# Nanobody variants against the pyruvate dehydrogenase complex repressor

The target is the pyruvate dehydrogenase complex repressor of Gammaproteobacteria.

Target sequence: MAYSKIRQPKLSDVIEQQLEFLILEGTLRPGEKLPPERELAKQFDVSRPSLREAIQRLEAKGLLLRRQGGGTFVQSSLWQSFSDPAGGAALRPS

Starting nanobody, numbered sequentially along the chain: QVQLQESGGGLVQPGGSLRLSCTASESILRFIIMGWYRQISGKERELVARIWSGGDYTDYSDSVKGRFTITRDNTKNTVYLQMNSLKRGDTAVYYCNAERIRSGRIENIWGQGTQVTVSS

Folding the sequences together gives this model.
């Protein structure tokens, strides 16, 4: 087949979809810190741009929060109710 | 605790085929990556093939591209390695691996291994 890339999704979409699933079904819990982006990229043997794109999309969805001083954290309305006084409605699906 | 159970190894002639199976004790959707590694006698364990659980994205080592195919069946919590056109150099112990994020770290879970021997 001449267009093999048509048969395989973009890696950034795959990473985003998988992390989103794990957050929404509860395997990755609110307040949990993800491994550093560099370690994720190294361990999963993926390009940093692909991983960064996925993380940025999850941040835009309100599922991840990147904090000043480092670290990416899982978010949900439960997290906002108990751990983050900034307000859960802004981070939960609206 | 998560367990991975491999099956399907054995003795096969050059040019033959085998299918390896790896069944997980919980949903494979909870892992980010599953894959197969092999250890050829006297060498370090090496990647053979891997598959991302979220989107069927696959990677293969150059030595097996076009001959081996990794697939998954989420309903059976099983990942398969179809090995075609086997060569004597494919003789190794084949290990199933799963990777997940847990407690801020990447956790690797390994099976016990299954022997594949390619000999005439």
């Amino acid at each position: 087949m001449a267009y093999s890339k048509i048969r395989q999704p973009k890696l950034s979409d795959v990473i985003e979809q998988q992390l989103e699933f794990l957050i929404l079904e509860g395997t990755l819990r609110p307040g949990e810190k993800l491994p550093p982006e560099r370690e994720l990229a190294k361990q999963f043997d993926v390009s940093r741009p692909s991983l960064r794109e996925a993380i940025q999309r999850l941040e835009a969805k309100g599922l991840l929060l990147r904090r000043q001083g480092g670290g990416t954290f899982v978010q949900s309305s439960l997290w906002q109710s108990f751990s983050d006084p900034a307000g859960g409605a802004a981070l939960r699906p609206s | 605790q998560v367990q991975l159970q491999e099956s399907g190894g054995g003795l096969v002639q050059p040019g033959g085929s085998l299918r390896l199976s790896c069944t997980a004790s919980e949903s494979i959707l909870r892992f980010i990556i599953m894959g197969w590694y092999r250890q050829i006698s006297g060498k370090e364990r090496e990647l053979v093939a891997r598959i991302w659980s979220g989107g069927d994205y696959t990677d293969y080592s150059d030595s097996v591209k076009g001959r081996f195919t990794i697939t998954r069946d989420n309903t059976k919590n099983t990942v398969y390695l179809q090995m075609n056109s086997l060569k004597r150099g494919d003789t190794a112990v084949y290990y199933c691996n799963a990777e997940r994020i847990r407690s801020g770290r990447i956790e690797n879970i390994w099976g016990q291994g299954t022997q594949v021997t390619v000999s005439s």

All structures and binding outcomes here are computed predictions, with no affinity measurements behind them.

## 1. Arg30Ser

With Arg30Ser, predicted affinity decreases from the baseline, the starting nanobody. Arg30 in CDR1 forms a salt bridge with target Glu25, whereas the short, neutral serine only grazes target Leu22 and Thr27. The neighboring binder Phe31 also loses its backbone hydrogen bond to target Gln18, so either loss may contribute.

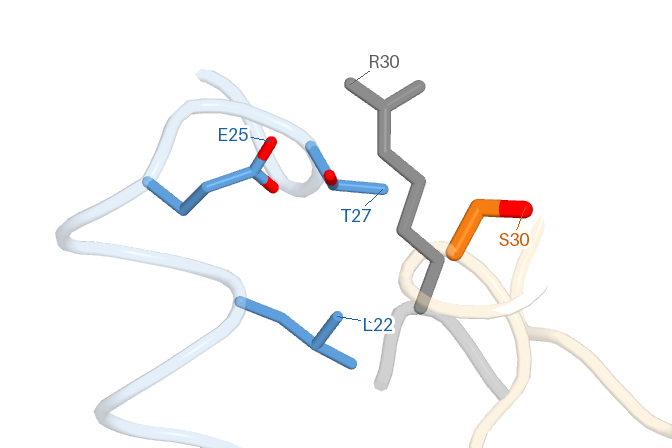
Arg30Ser near Leu22, Glu25 and Thr27, with the old side chain gray, the new one orange and target residues blue. Only one of the repeated predictions is pictured each time, with dashes for its possible hydrogen bonds; the text counts only contacts that most of the models share.

## 2. Phe31Val/Tyr57Trp/Arg105Asn

Phe31Val/Tyr57Trp/Arg105Asn comes out behind in the prediction. In CDR2, Trp57 keeps tyrosine's packing against target Leu11 and Val14 but loses Gln8. Val31 preserves the backbone bond to target Gln18, and position 105 in CDR3 stays marginal. The bulkier ring may fit less well, but its effect is not isolated.

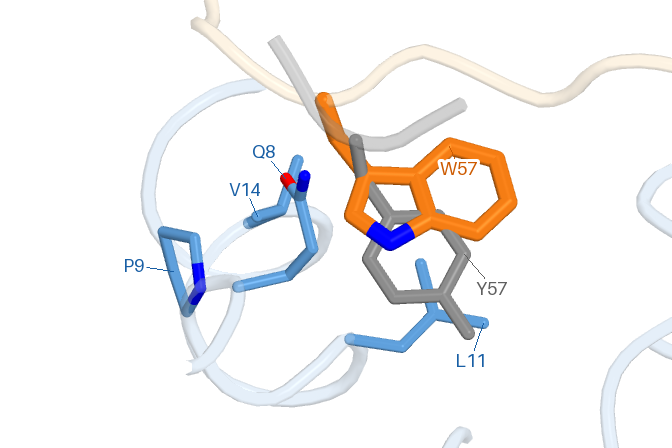
Tyr57Trp beside target Gln8, Pro9, Leu11 and Val14.

## 3. Tyr57Val

Predicted affinity falls with Tyr57Val. Tyrosine covers target Gln8, Leu11 and Val14, while valine only brushes Val14. The pose shifts, adding CDR3 hydrogen bonds but costing contacts elsewhere, including binder Trp52 against target Leu11. Valine is probably too short for this largely nonpolar patch.

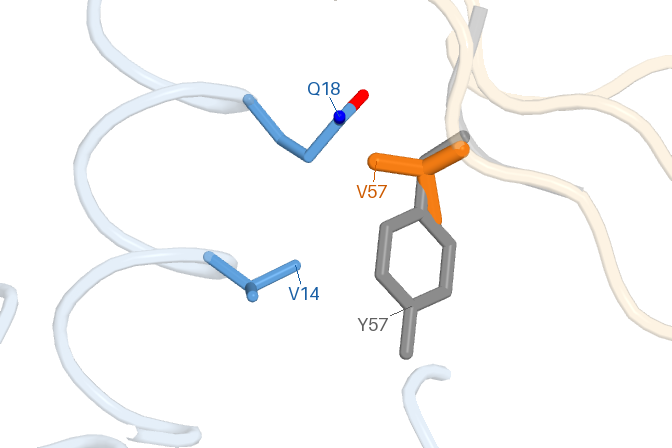
Tyr57Val near target Val14 and Gln18, with the old binder laid onto the new pose.

## 4. Trp52Tyr/Tyr57Ile

Trp52Tyr/Tyr57Ile lands far behind in the prediction, and the variant has no reliable pose. In the baseline, Trp52 in CDR2 spans target Leu11, Val14, Ile15, Phe44 and Val46, and Tyr57 covers the adjoining surface. Shrinking both side chains plausibly leaves this hydrophobic patch underfilled.

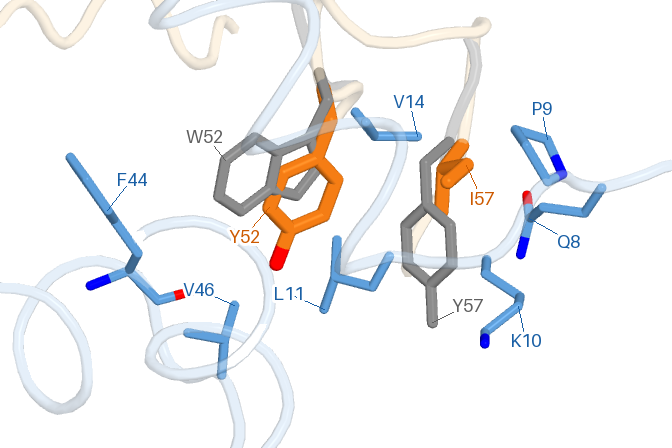
Trp52Tyr/Tyr57Ile laid onto the earlier design's pose, near target Leu11, Val14, Phe44 and Val46.

## 5. Ile32Val/Gly55Ser/Glu99Leu

Predicted affinity increases with Ile32Val/Gly55Ser/Glu99Leu, which becomes the baseline. Leu99 in CDR3 replaces a charged side chain against target Phe44, plausibly a better match for that ring. Val32 keeps target Gln18 and Phe44 but gives up Leu22, and position 55 remains peripheral. Binder Trp52 gains packing against target Gln18, and binder Asn108 a hydrogen bond to target Gln43. No single substitution can be credited.

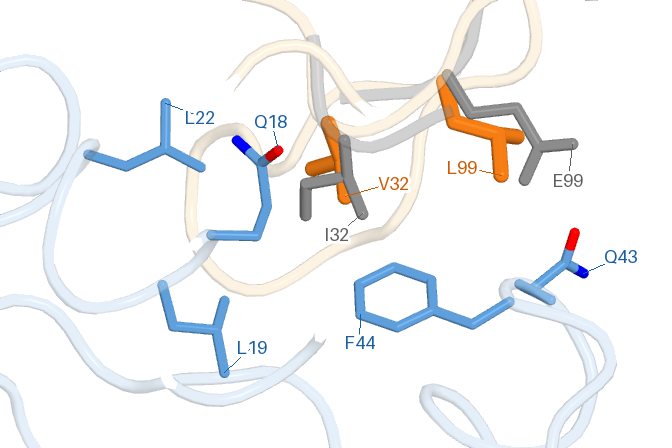
Ile32Val and Glu99Leu among target Gln18, Leu22, Gln43 and Phe44.

## 6. Arg30Gly/Ile33Arg/Gly104Ala

Arg30Gly/Ile33Arg/Gly104Ala lowers predicted affinity. Gly30 forfeits arginine's bonds to target Glu25 and Thr27, and binder Leu29 leaves target Phe21. Arg33 adds a hydrogen bond to the backbone of target Phe44, and Ala104 packs against target Lys33. These gains apparently do not offset the disturbance in CDR1.

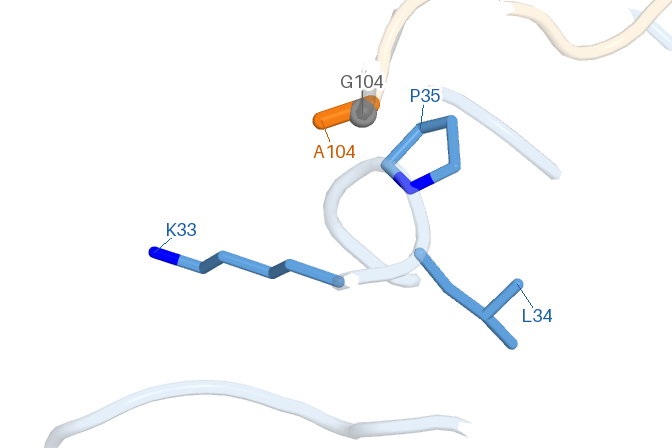
Gly104Ala beside target Lys33, Leu34 and Pro35.

## 7. Arg50Tyr/Leu99Asp

Predicted affinity falls sharply with Arg50Tyr/Leu99Asp, and no dependable pose emerges. Baseline Arg50 in CDR2 donates hydrogen bonds to the backbone of target Phe44 and Asp45, which tyrosine is poorly equipped to reproduce. Asp99 puts a charge where leucine meets the Phe44 ring. Either substitution could be responsible.

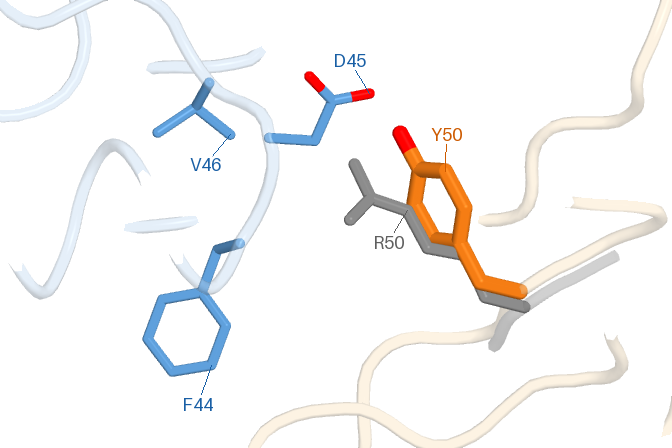
Arg50Tyr near target Phe44, Asp45 and Val46.

## 8. Ile33Val/Leu99Phe/Ser103Ala

The prediction puts Ile33Val/Leu99Phe/Ser103Ala behind the baseline. Phe99 reaches target Gln43 as well as Phe44, but the shorter Val33 nearly loses Phe44. Ala103 makes a backbone hydrogen bond to target Glu32. Binder Trp52 loses target Val46, and binder Arg30 its polar bonds, suggesting that the repacking unsettles other loops.

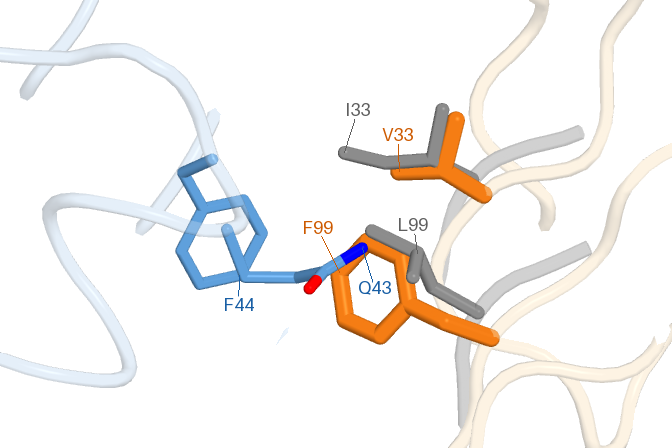
Leu99Phe and Ile33Val beside target Gln43 and Phe44.

## 9. Ser53Thr

Ser53Thr comes out ahead in the prediction and is carried forward. This CDR2 position keeps its backbone hydrogen bond to target Gln18 but loses the side-chain one, while binder Arg30 releases target Glu25 and Thr27. The contacts do not explain the gain, though branched threonine may steady the loop. The Arg30 salt bridge appears dispensable here.

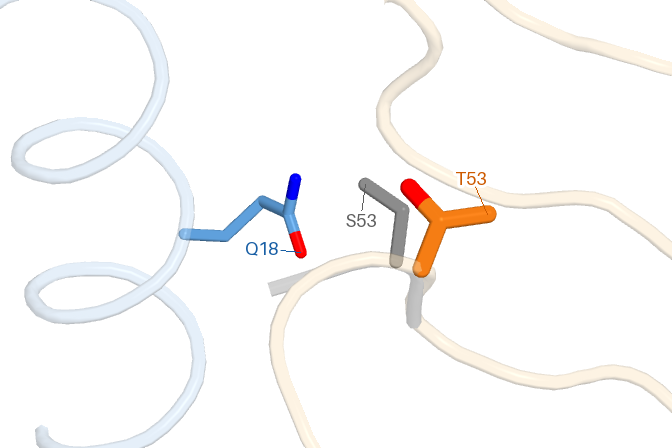
Ser53Thr beside target Gln18.

## 10. Ile106Tyr

With Ile106Tyr, predicted affinity decreases steeply. Ile106 in CDR3 packs against target Pro35, Leu40 and Gln43, whereas tyrosine trades Leu40 for Glu39. The long, polar-tipped ring probably cannot settle against Leu40 as the compact isoleucine does.

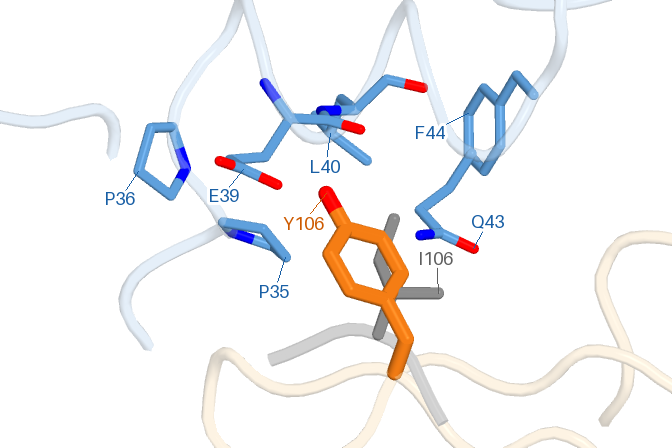
Ile106Tyr among target Pro35, Glu39, Leu40 and Gln43.

## 11. Leu29Ile/Phe31Ile

Predicted affinity falls with Leu29Ile/Phe31Ile. Leu29 rests against target Phe21, but Ile29 finds no stable partner, and Ile31 loses the backbone bond to target Gln18. Branching close to the backbone at both positions may reshape CDR1.

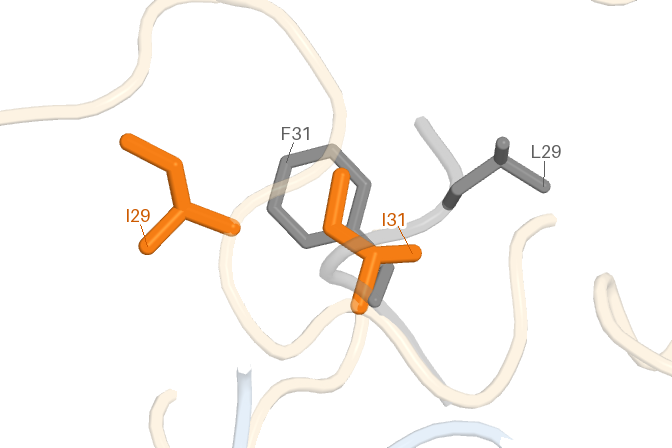
Leu29Ile/Phe31Ile, with the old binder laid onto the new pose and no target residue near enough to draw.

## 12. Tyr57Phe/Ser103Pro

Tyr57Phe/Ser103Pro leaves predicted affinity about level, and the baseline stands. Phe57 holds target Pro9 and Val14 but loses Leu11. Pro103 packs against target Glu32, which serine only skims, and binder Gly104 gains a backbone hydrogen bond with target Lys33. The effects may cancel, or each may be small.

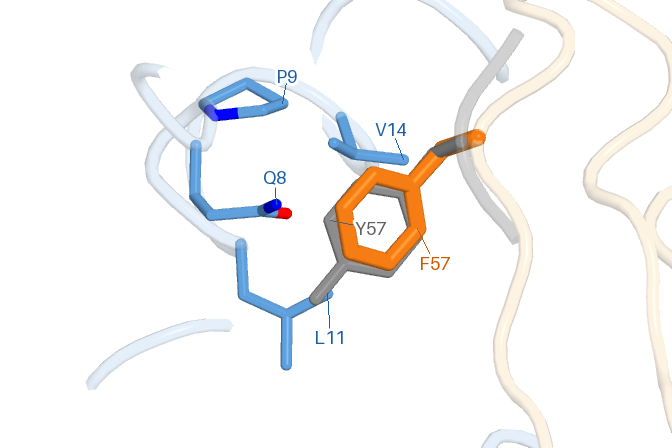
Tyr57Phe near target Gln8, Pro9, Leu11 and Val14.

## 13. Tyr57Phe

Tyr57Phe alone also leaves predicted affinity essentially unchanged and is not adopted. The ring again keeps target Pro9 and Val14 without Leu11. Set beside the valine result, this suggests that the ring matters more than its hydroxyl. It also implies that Ser103Pro adds little.

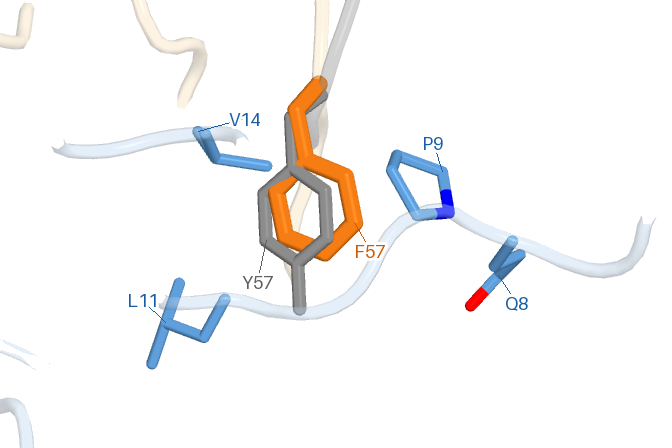
Tyr57Phe on its own, beside target Pro9, Leu11 and Val14.

## 14. Arg30Lys/Val32Asp

Arg30Lys/Val32Asp comes out far behind in the prediction. Asp32 hydrogen-bonds to target Gln18 but abandons valine's contact with Phe44 and brings a charge against Leu22. Lys30 loses arginine's already faint contact, and binder Leu29, Phe31 and Tyr57 all shed interactions. Burying a carboxylate is the likelier cause, though it is not tested alone.

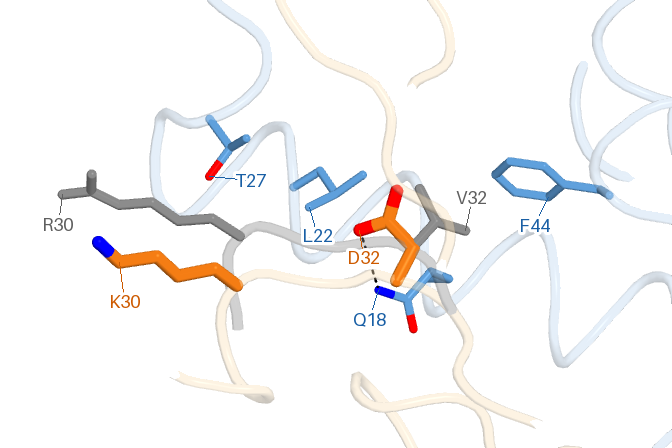
Val32Asp and Arg30Lys near target Gln18, Leu22, Thr27 and Phe44.

## 15. Phe31His/Ile106Leu

Phe31His/Ile106Leu brings a large decrease in predicted affinity. His31 exchanges the backbone bond to target Gln18 for a hydrogen bond to Glu25, while binder Leu29 and Val32 lose target Phe21 and Phe44, respectively. Leu106 keeps isoleucine's partners and adds target Glu39. The losses point toward CDR1, without clearing the leucine.

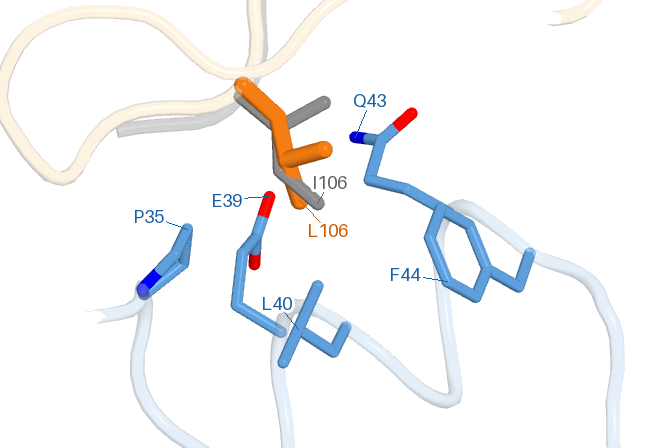
Ile106Leu among target Pro35, Glu39, Leu40 and Gln43.

## 16. Gly54Ala/Arg105Lys

Predicted affinity rises with Gly54Ala/Arg105Lys, making it the new baseline. Gly54 in CDR2 offers only a backbone hydrogen bond to target Gln18. Alanine keeps it, adds one to Gln17, and packs against Gln17, Gln18 and Phe21. Lys105, like arginine, hardly reaches target Pro35. A snug fit of the added methyl against the helix is a plausible explanation, but the substitutions are not separated.

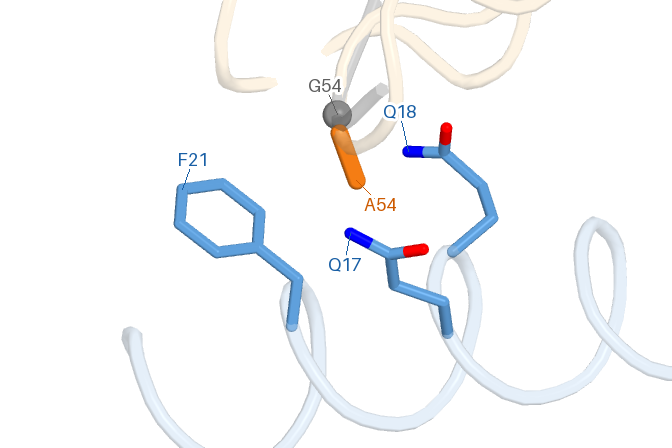
Gly54Ala against target Gln17, Gln18 and Phe21.

## 17. Leu29Trp/Val32Phe/Ala54Asn

Leu29Trp/Val32Phe/Ala54Asn falls behind in the prediction. Trp29 extends from target Phe21 to Glu25, and Phe32 adds target Leu19 and Leu22, but Asn54 loses target Gln17. Despite some gains elsewhere, binder Trp52 leaves target Phe44 and binder Thr53 loses its backbone bond to target Gln18. The added bulk may displace central contacts.

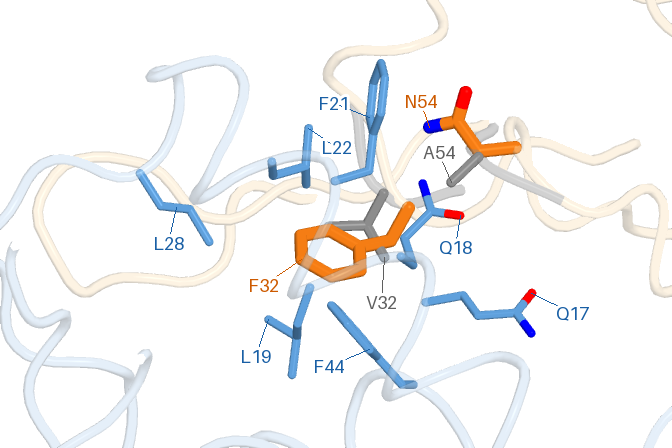
Val32Phe and Ala54Asn near target Gln17, Gln18, Leu19, Phe21, Leu22 and Phe44.

## 18. Arg30Ser/Arg50Tyr/Ser55His

Predicted affinity drops heavily with Arg30Ser/Arg50Tyr/Ser55His. Tyr50 loses arginine's hydrogen bond to the backbone of target Phe44, while position 30 stays marginal. His55 packs against target Val14, Gln17 and Gln18 and bonds to the Gln18 backbone, but binder Thr53 and Ala54 lose contacts with that helix. Both crowding by histidine and the missing arginine bond may contribute.

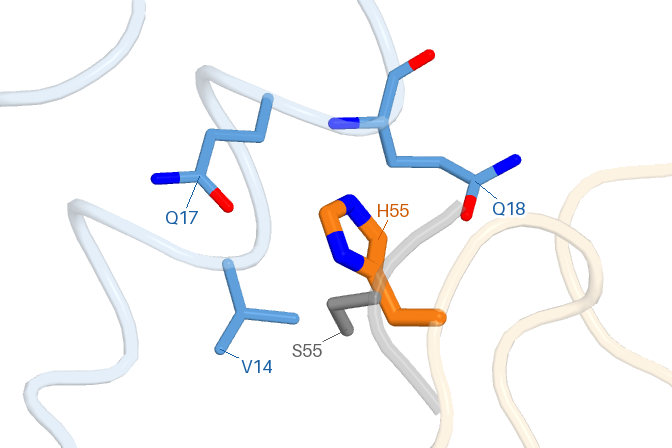
Ser55His beside target Val14, Gln17 and Gln18.

## The resulting design

The best design is variant 16, which carries Ile32Val/Ser53Thr/Gly54Ala/Gly55Ser/Glu99Leu/Arg105Lys. Its predicted affinity is far above that of the starting nanobody, and its interface is modelled with confidence.

Final sequence: QVQLQESGGGLVQPGGSLRLSCTASESILRFVIMGWYRQISGKERELVARIWTASDYTDYSDSVKGRFTITRDNTKNTVYLQMNSLKRGDTAVYYCNALRIRSGKIENIWGQGTQVTVSS

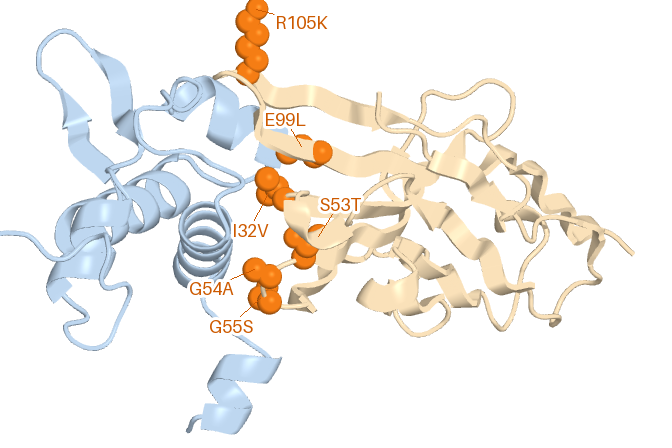
The final complex, with the target pale blue, the binder pale orange and side chains that differ from the start as orange spheres.

## What this target wants from a binder

The predictions favor a binder built around target Gln18 and Phe44. Gln18 takes backbone hydrogen bonds from binder positions 31, 53 and 54, with threonine preferred to serine at 53 and a small alanine fitting at 54. Around Phe44, the favored design sets the nonpolar Val32, Trp52 and Leu99, while Arg50 bonds to the target backbone.

At the edges, the predictions favor Leu29 against target Phe21, tyrosine or phenylalanine at binder position 57 over target Pro9 and Val14, and the aliphatic Ile101 and Ile106 against target Pro35 and Leu40. The Arg30 salt bridge is absent from the best design, although no variant replacing that arginine comes out ahead.

The clearest substitutions to avoid are Tyr57Val, Ile106Tyr and, in the starting design, Arg30Ser, each predicted to weaken binding on its own. Aspartate at 32 or 99 and tyrosine at 50 or 52 accompany large predicted losses, but appear only in combinations. New peripheral contacts generally fail to raise predicted affinity when the hold on target Gln18, Phe21 or Phe44 loosens.